# Editing a minibinder against a phage gp6-like connector protein

The target is a phage gp6-like head-tail connector protein from Rhizobiaceae.

Target sequence: MDQTRRFDDLDGGEAAGTARLNLEARMTVLEIVSITSLAMALDTSENANVDHAKGIASLILDTVHHRCRELGMTDEGSQSAHRYADELLSTALLSLYPNG

Starting binder: SKKLAKELLEFIAKLKTLADKYVAEAKEKKKGSDDKEKYDEVMEMLDRMYGLLVAHQDVLENNDDISEKNLKLILIVITGIKDVIIDIGKLVN

Here is the predicted structure of the unmutated complex.
Amino acid sequence: MDQTRRFDDLDGGEAAGTARLNLEARMTVLEIVSITSLAMALDTSENANVDHAKGIASLILDTVHHRCRELGMTDEGSQSAHRYADELLSTALLSLYPNG
Amino acid sequence: SKKLAKELLEFIAKLKTLADKYVAEAKEKKKGSDDKEKYDEVMEMLDRMYGLLVAHQDVLENNDDISEKNLKLILIVITGIKDVIIDIGKLVN
Repeated sequence: MDQTRRFDDLDGGEAAGTARLNLEARMTVLEIVSITSLAMALDTSENANVDHAKGIASLILDTVHHRCRELGMTDEGSQSAHRYADELLSTALLSLYPNG
Repeated sequence: SKKLAKELLEFIAKLKTLADKYVAEAKEKKKGSDDKEKYDEVMEMLDRMYGLLVAHQDVLENNDDISEKNLKLILIVITGIKDVIIDIGKLVN
């Protein structure tokens, strides 16, 4: 017998429930990354090297993990958030430091 | 870098318009729907992304010396916000 939840926050279809979980994870990440991007834009200091950028990216990933726990996200939601954040930050690092 | 900042502001304005369009559509579909909570959730998600767009717009409008690297970072983040808005729009339609 399936032990899935019956209280229908998934009412209206399984595909809709998965899409909502994915969107929540992505929005959470974007909210965290937006705070960082705006803080960096306002701070004109020039710590412009790939090692510092990787350190900031690692801090962002730790923050995503901590925030997902604070929000009580499921393991699936938290993993989705981490994967999305990793993809976004990897894209940013390659764009800003294409040669590493 | 003044050119990239201007392009970012134009991009943000288009995304704010798109989010407003989806909010209006969600409000109309809510009226005829048995699943009103779905559309309330959609509108809440759009409001969260709209708030991020406004925050980036404000920083870009009030700071004229943002480095090109930081402008590119903002572009990456705004592109992620765009992708989410589009995917939320799929839930409306």

All structures and changes in binding described here are computed predictions, unconfirmed by measurement.

## Round 1: M45F/K69V/V84M

Binder Met45 (helix 2) touches target Leu23 and Met27. In helix 3, Lys69 meets target Leu96, and Val84 meets target Arg26, Met27 and Leu30. What do these edits do together?

Result: The design ranks about level, so the start remains the parent sequence. The replacements keep those partners, Phe45 adding target Glu24 and Met84 adding target Leu23. Extra contact need not bring a gain.

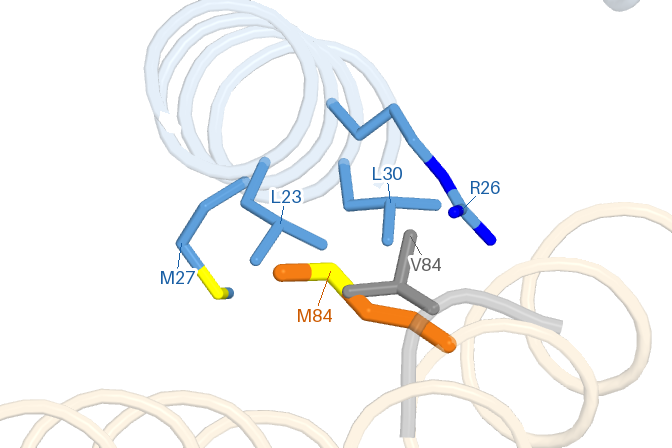
V84M beside target Leu23, Arg26, Met27 and Leu30, with the old side chain gray, the new one orange and target residues blue. Throughout, dashed lines are the polar contacts of just the one model drawn; the description keeps to bonds found in a majority of the models.

## Round 2: D65N

Binder Asp65, in a loop, has no consistent target partner. Does its charge matter?

Result: The ranking is essentially unchanged, and the edit is dropped. Asn65 only grazes target Thr44, probably too peripheral a contact to count.

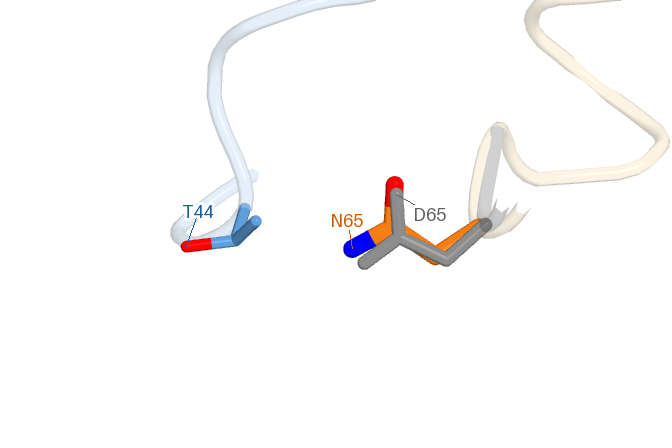
D65N near target Thr44.

## Round 3: L73F/I74F/G80P

In binder helix 3, Leu73 touches target Ser37 and Met40, Ile74 grazes target Ala41, and Gly80 skims target Leu30 and Tyr84. How do three rings fare?

Result: This design ranks far higher and becomes the parent sequence. Phe73 adds target Leu89, Ala92, Leu93 and Leu96; Phe74 covers target Ser34, Ser37 and Leu38; Pro80 meets target Leu30 and Leu88. Fuller burial of nonpolar surface is the likely reason, though no edit can be credited alone.

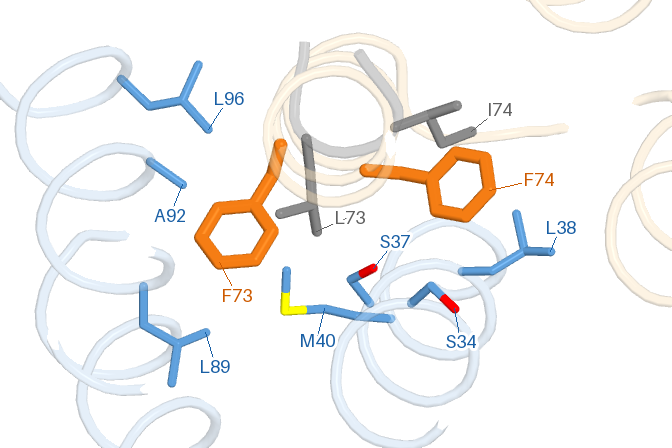
L73F and I74F with target Ser34, Ser37, Leu38, Met40, Leu89, Ala92 and Leu96.

## Round 4: V77W

Binder Val77, in helix 3, now rests against target Val33 and Leu88. What happens with tryptophan?

Result: It ranks lower and is discarded. Trp77 adds target Ala92 and a hydrogen bond to target Ser37, but binder Arg48 and Met49 lose contacts. The bulky ring may disturb the fit.

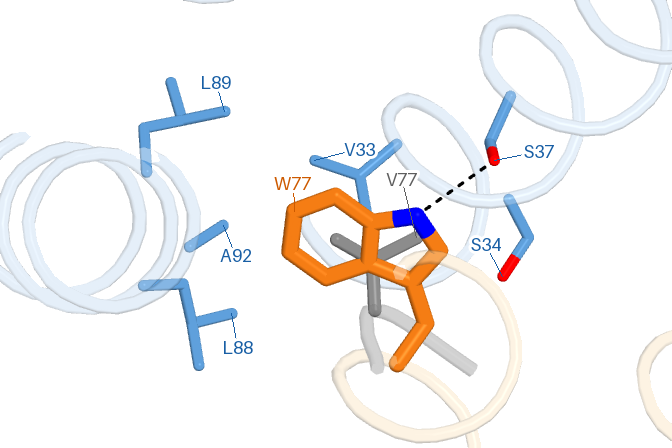
V77W among target Val33, Ser37, Leu88 and Ala92.

## Round 5: H56L

Binder His56, in helix 2, hydrogen-bonds to target Ser34 and touches Leu38. How does leucine compare?

Result: Leucine ranks far lower, so histidine stays. Leu56 touches target Ser34 but cannot hydrogen-bond to it, and loses Leu38. Either loss could contribute.

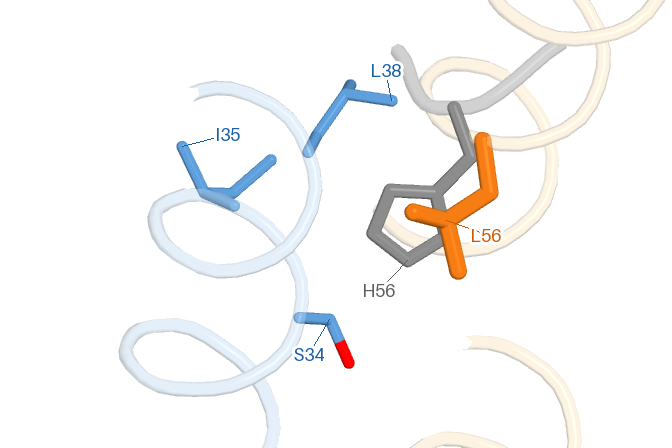
H56L beside target Ser34, Ile35 and Leu38.

## Round 6: V77D

What does a negative charge do in place of binder Val77, next to target Val33 and Leu88?

Result: The design ranks far lower and is set aside. Asp77 hydrogen-bonds to target Ser37, but the nonpolar contacts vanish and the binder shifts. One bond probably cannot repay the cost of burying a charge.

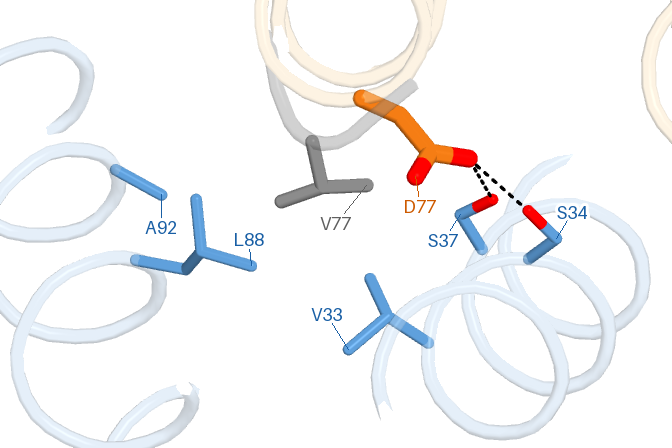
V77D with target Val33, Ser37 and Leu88.

## Round 7: V59I

Binder Val59, in helix 2, lies against target Leu38 and Leu42. What difference does one more carbon make?

Result: Isoleucine ranks lower and is not kept. It has the same partners, while binder Arg48 and Ile78 lose contacts. Slight crowding is possible, but the cause is unclear.

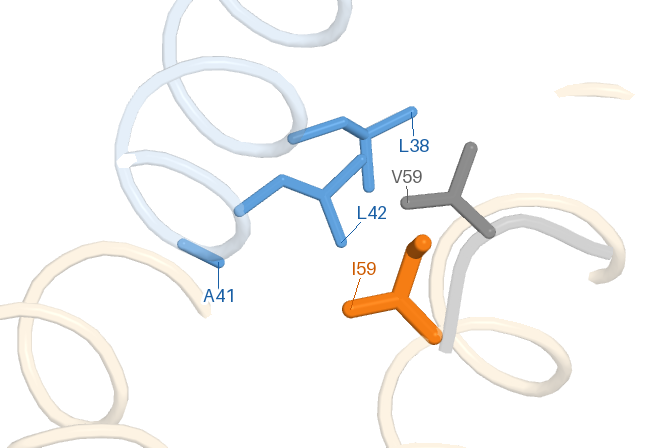
V59I near target Leu38, Ala41 and Leu42.

## Round 8: I66W

Binder Ile66, in a loop, touches target Ala41. How does a large aromatic side chain behave here?

Result: The variant ranks far lower, leaving the parent sequence in place. Trp66 still meets only target Ala41, and contacts rearrange elsewhere. The loop may accommodate bulk poorly.

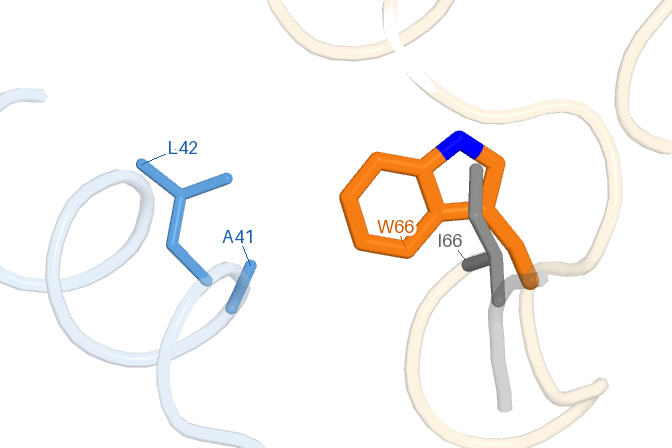
I66W near target Ala41 and Leu42, with the old binder laid onto the new pose.

## Round 9: M49E/N70D/P80L

Binder Met49 (helix 2) touches target Met27 and Glu31. In helix 3, Asn70 hydrogen-bonds to the target's Met40 backbone and touches Ala41, while Pro80 meets target Leu30 and Leu88. What follows from two acids and a leucine?

Result: The combination ranks far lower and is dropped. No reliable binding arrangement emerges. Repulsion between binder Glu49 and target Glu31 is plausible, but the edits cannot be separated.

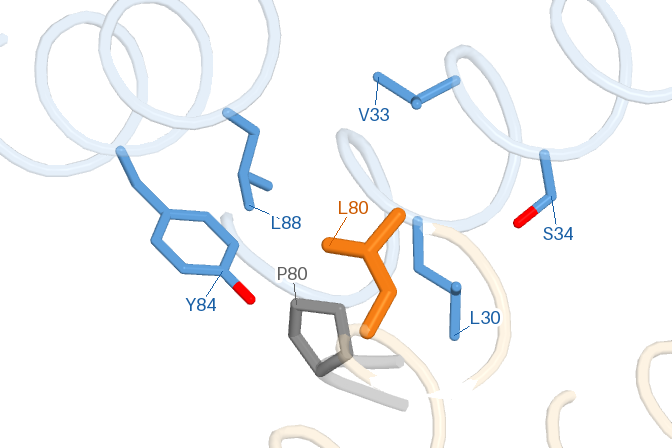
P80L with target Leu30, Val33, Tyr84 and Leu88.

## Round 10: K69I

Binder Lys69, early in helix 3, lies against target Tyr97. What does isoleucine do there?

Result: It ranks higher, giving a new parent sequence. Ile69 keeps the same partner, and a nonpolar side chain probably suits that ring better than flexible, charged lysine.

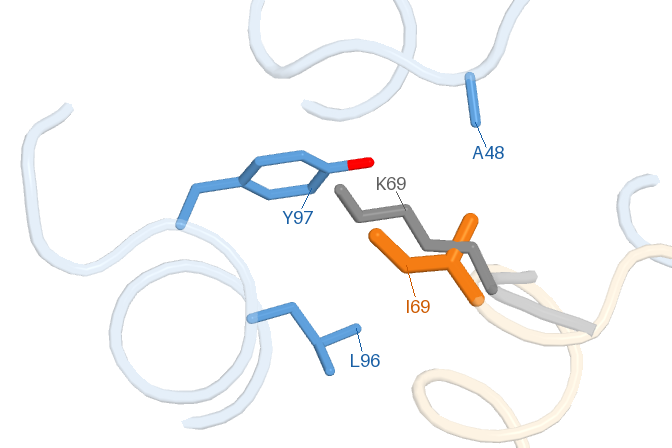
K69I beside target Leu96 and Tyr97.

## Round 11: L71Y/F74S/V77T

In binder helix 3, Leu71 grazes target Leu38 and Ala41, Phe74 covers target Ser34, Ser37 and Leu38, and Val77 meets target Val33 and Leu88. How do hydroxyl-bearing replacements fare?

Result: Together they rank far lower and are discarded. Tyr71 and Ser74 find no lasting partner, and Thr77 only brushes the target. Lost packing likely explains the drop.

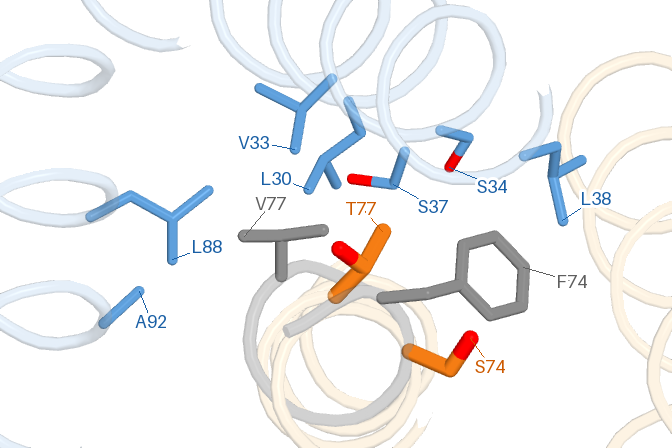
V77T and F74S with target Val33, Ser34, Ser37, Leu38 and Leu88.

## Round 12: I76V

Binder Ile76, in helix 3, touches target Ala92 and Leu96. Does its length matter?

Result: Valine ranks lower, so isoleucine stays. Val76 keeps target Ala92 but loses Leu96, apparently falling short of it.

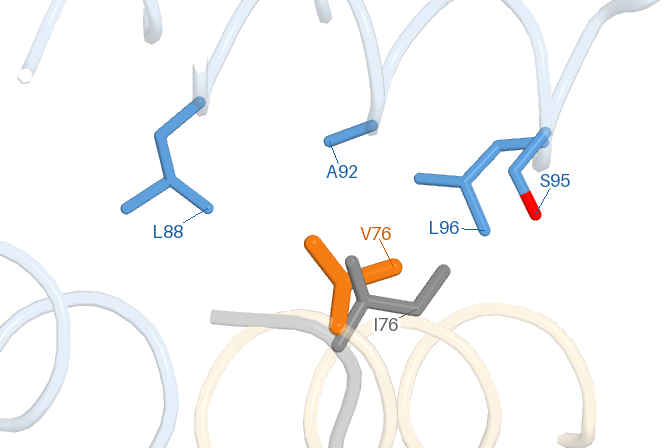
I76V near target Ala92 and Leu96.

## Round 13: V77S

Binder Val77 contacts target Val33 and Leu88. What about a small, uncharged polar residue?

Result: Serine ranks far lower and is not adopted. It only skims target Leu30, Val33, Ser34 and Ser37, probably leaving the space underfilled.

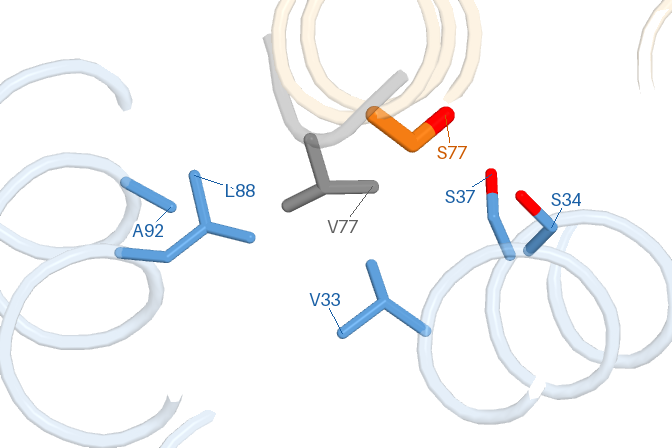
V77S among target Val33, Ser34, Ser37 and Leu88.

## Round 14: V84A

Binder Val84, in helix 3, sits against target Arg26 and Leu30. What does trimming it do?

Result: The design ranks lower, and valine remains. Ala84 makes only glancing contact, suggesting that a lone methyl group is too little here.

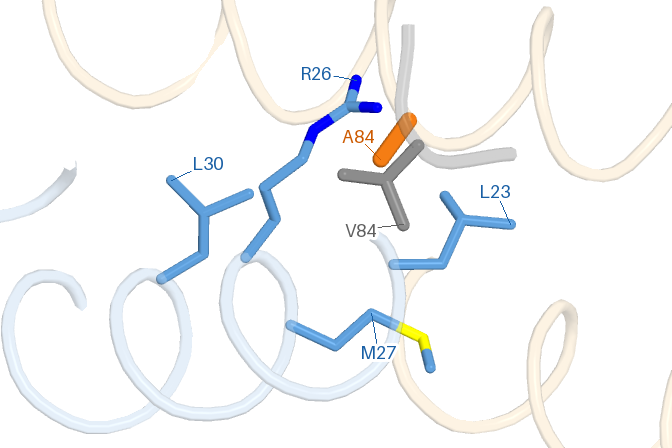
V84A with target Leu23, Arg26, Met27 and Leu30.

## Round 15: H56Y/I69E/F74N

Binder His56 meets target Ser34 and Leu38, Ile69 meets target Tyr97, and Phe74 covers target Ser34, Ser37 and Leu38. How does this set of edits compare?

Result: It ranks far lower and is dropped. Tyr56 preserves the hydrogen bond to target Ser34, but Glu69 loses target Tyr97 and Asn74 retains only target Ser37. Thinner packing along helix 3 is a plausible cause, though no edit is isolated.

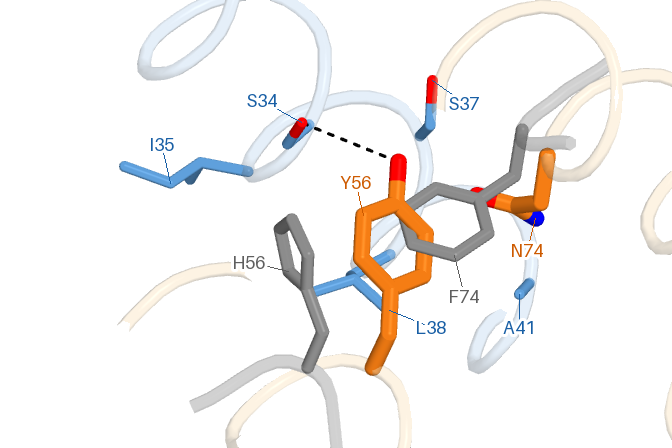
H56Y and F74N beside target Ser34, Ser37 and Leu38.

## Round 16: V77L

How does another aliphatic residue compare with binder Val77 against target Val33 and Leu88?

Result: Leucine ranks lower, so the parent sequence stands. Leu77 trades target Leu88 for Ser34. Shape seems to matter as well as hydrophobicity.

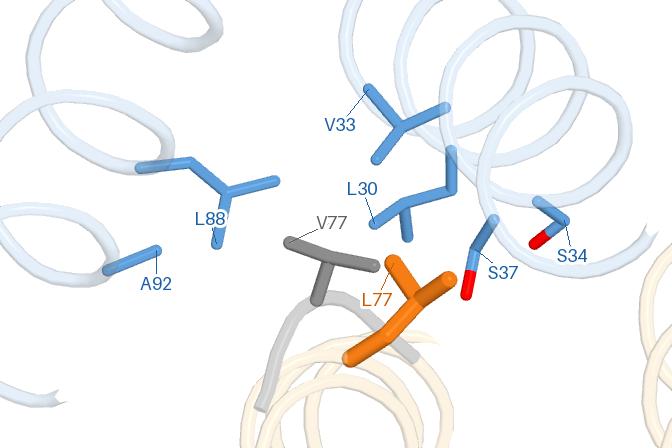
V77L with target Val33, Ser34 and Leu88.

## Round 17: P80E

Binder Pro80, in helix 3, touches target Leu30 and Leu88. What does glutamate change?

Result: This edit ranks lower and is left behind. Glu80 keeps both partners and hydrogen-bonds to target Tyr84, but placing a charge among leucines may cost more than that bond returns.

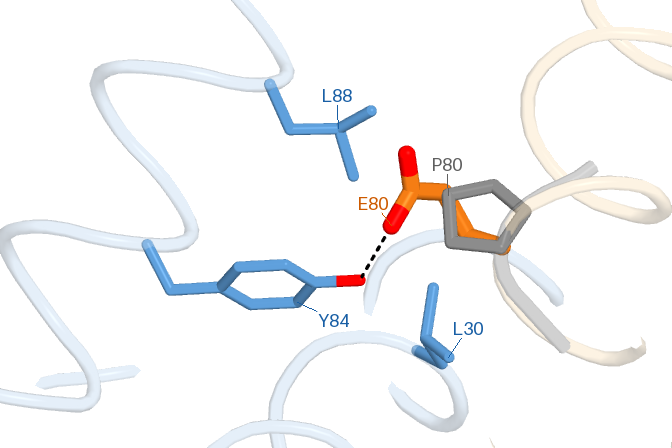
P80E among target Leu30, Tyr84 and Leu88.

## Round 18: V59N

Binder Val59 rests on target Leu38 and Leu42. What happens with a polar amide?

Result: Asparagine ranks higher, and this becomes the parent sequence. Asn59 has no consistent target partner, and the binder shifts. Its Lys38 gains target Leu23 and Met27, while its salt bridges to target Arg20 and Glu24 disappear. The benefit may come from repositioning helix 2; local contacts do not explain it.

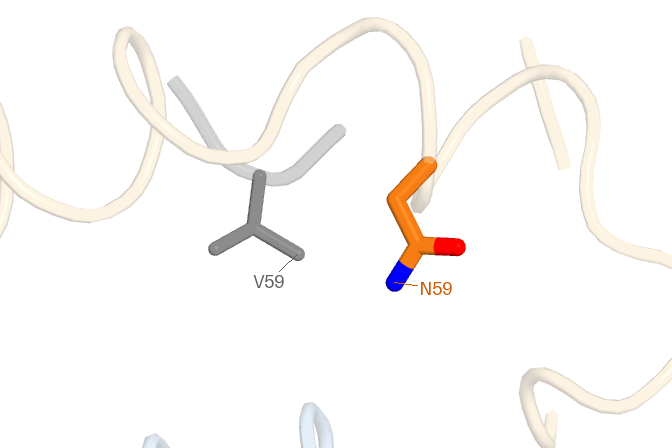
V59N with the old binder laid onto the new pose and no target residue close enough to draw.

## Round 19: V77T

Binder Val77 still meets target Val33 and Leu88. How does threonine fare on its own?

Result: The two rank about equally, and valine is retained. Thr77 keeps target Val33, loses Leu88 and hydrogen-bonds to Ser37. Its valine-like branched shape may be why it is tolerated.

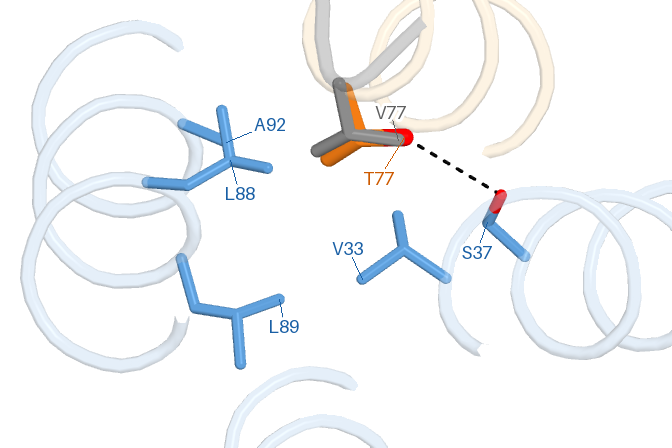
V77T with target Val33, Ser37 and Leu88.

## What this target wants from a binder

The best design comes from round 18, carries V59N/K69I/L73F/I74F/G80P and ranks far higher than the start.

Final binder: SKKLAKELLEFIAKLKTLADKYVAEAKEKKKGSDDKEKYDEVMEMLDRMYGLLVAHQDNLENNDDISEINLKFFLIVITPIKDVIIDIGKLVN

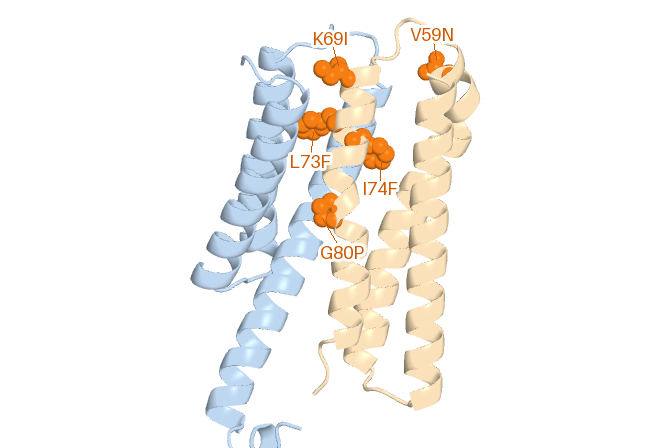
The final complex, with the target pale blue, the binder pale orange and side chains that differ from the start as orange spheres.

The predictions favor a well-fitted nonpolar face on binder helix 3. Phe73 reaches target Met40, Leu89, Ala92, Leu93 and Leu96, Phe74 covers target Ser34, Ser37 and Leu38, and Pro80 meets target Leu30 and Leu88; their benefit is established only as a group. Binder positions 69 and 76 favor isoleucine near target Leu96 and Tyr97, position 77 a compact branched residue such as valine or threonine, and position 84 more bulk than alanine.

On binder helix 2, the predictions prefer histidine to leucine at 56, although His56 finally lies against target Leu42, and asparagine to valine or isoleucine at 59. Binder Arg48 and Asp87 form modelled salt bridges with target Glu31 and Arg26.

The predictions disfavor acids at binder positions 77 and 80, tryptophan at 66 or 77, and smaller side chains at 76 and 84. An added hydrogen bond does not appear to rescue a residue whose size or charge fits poorly.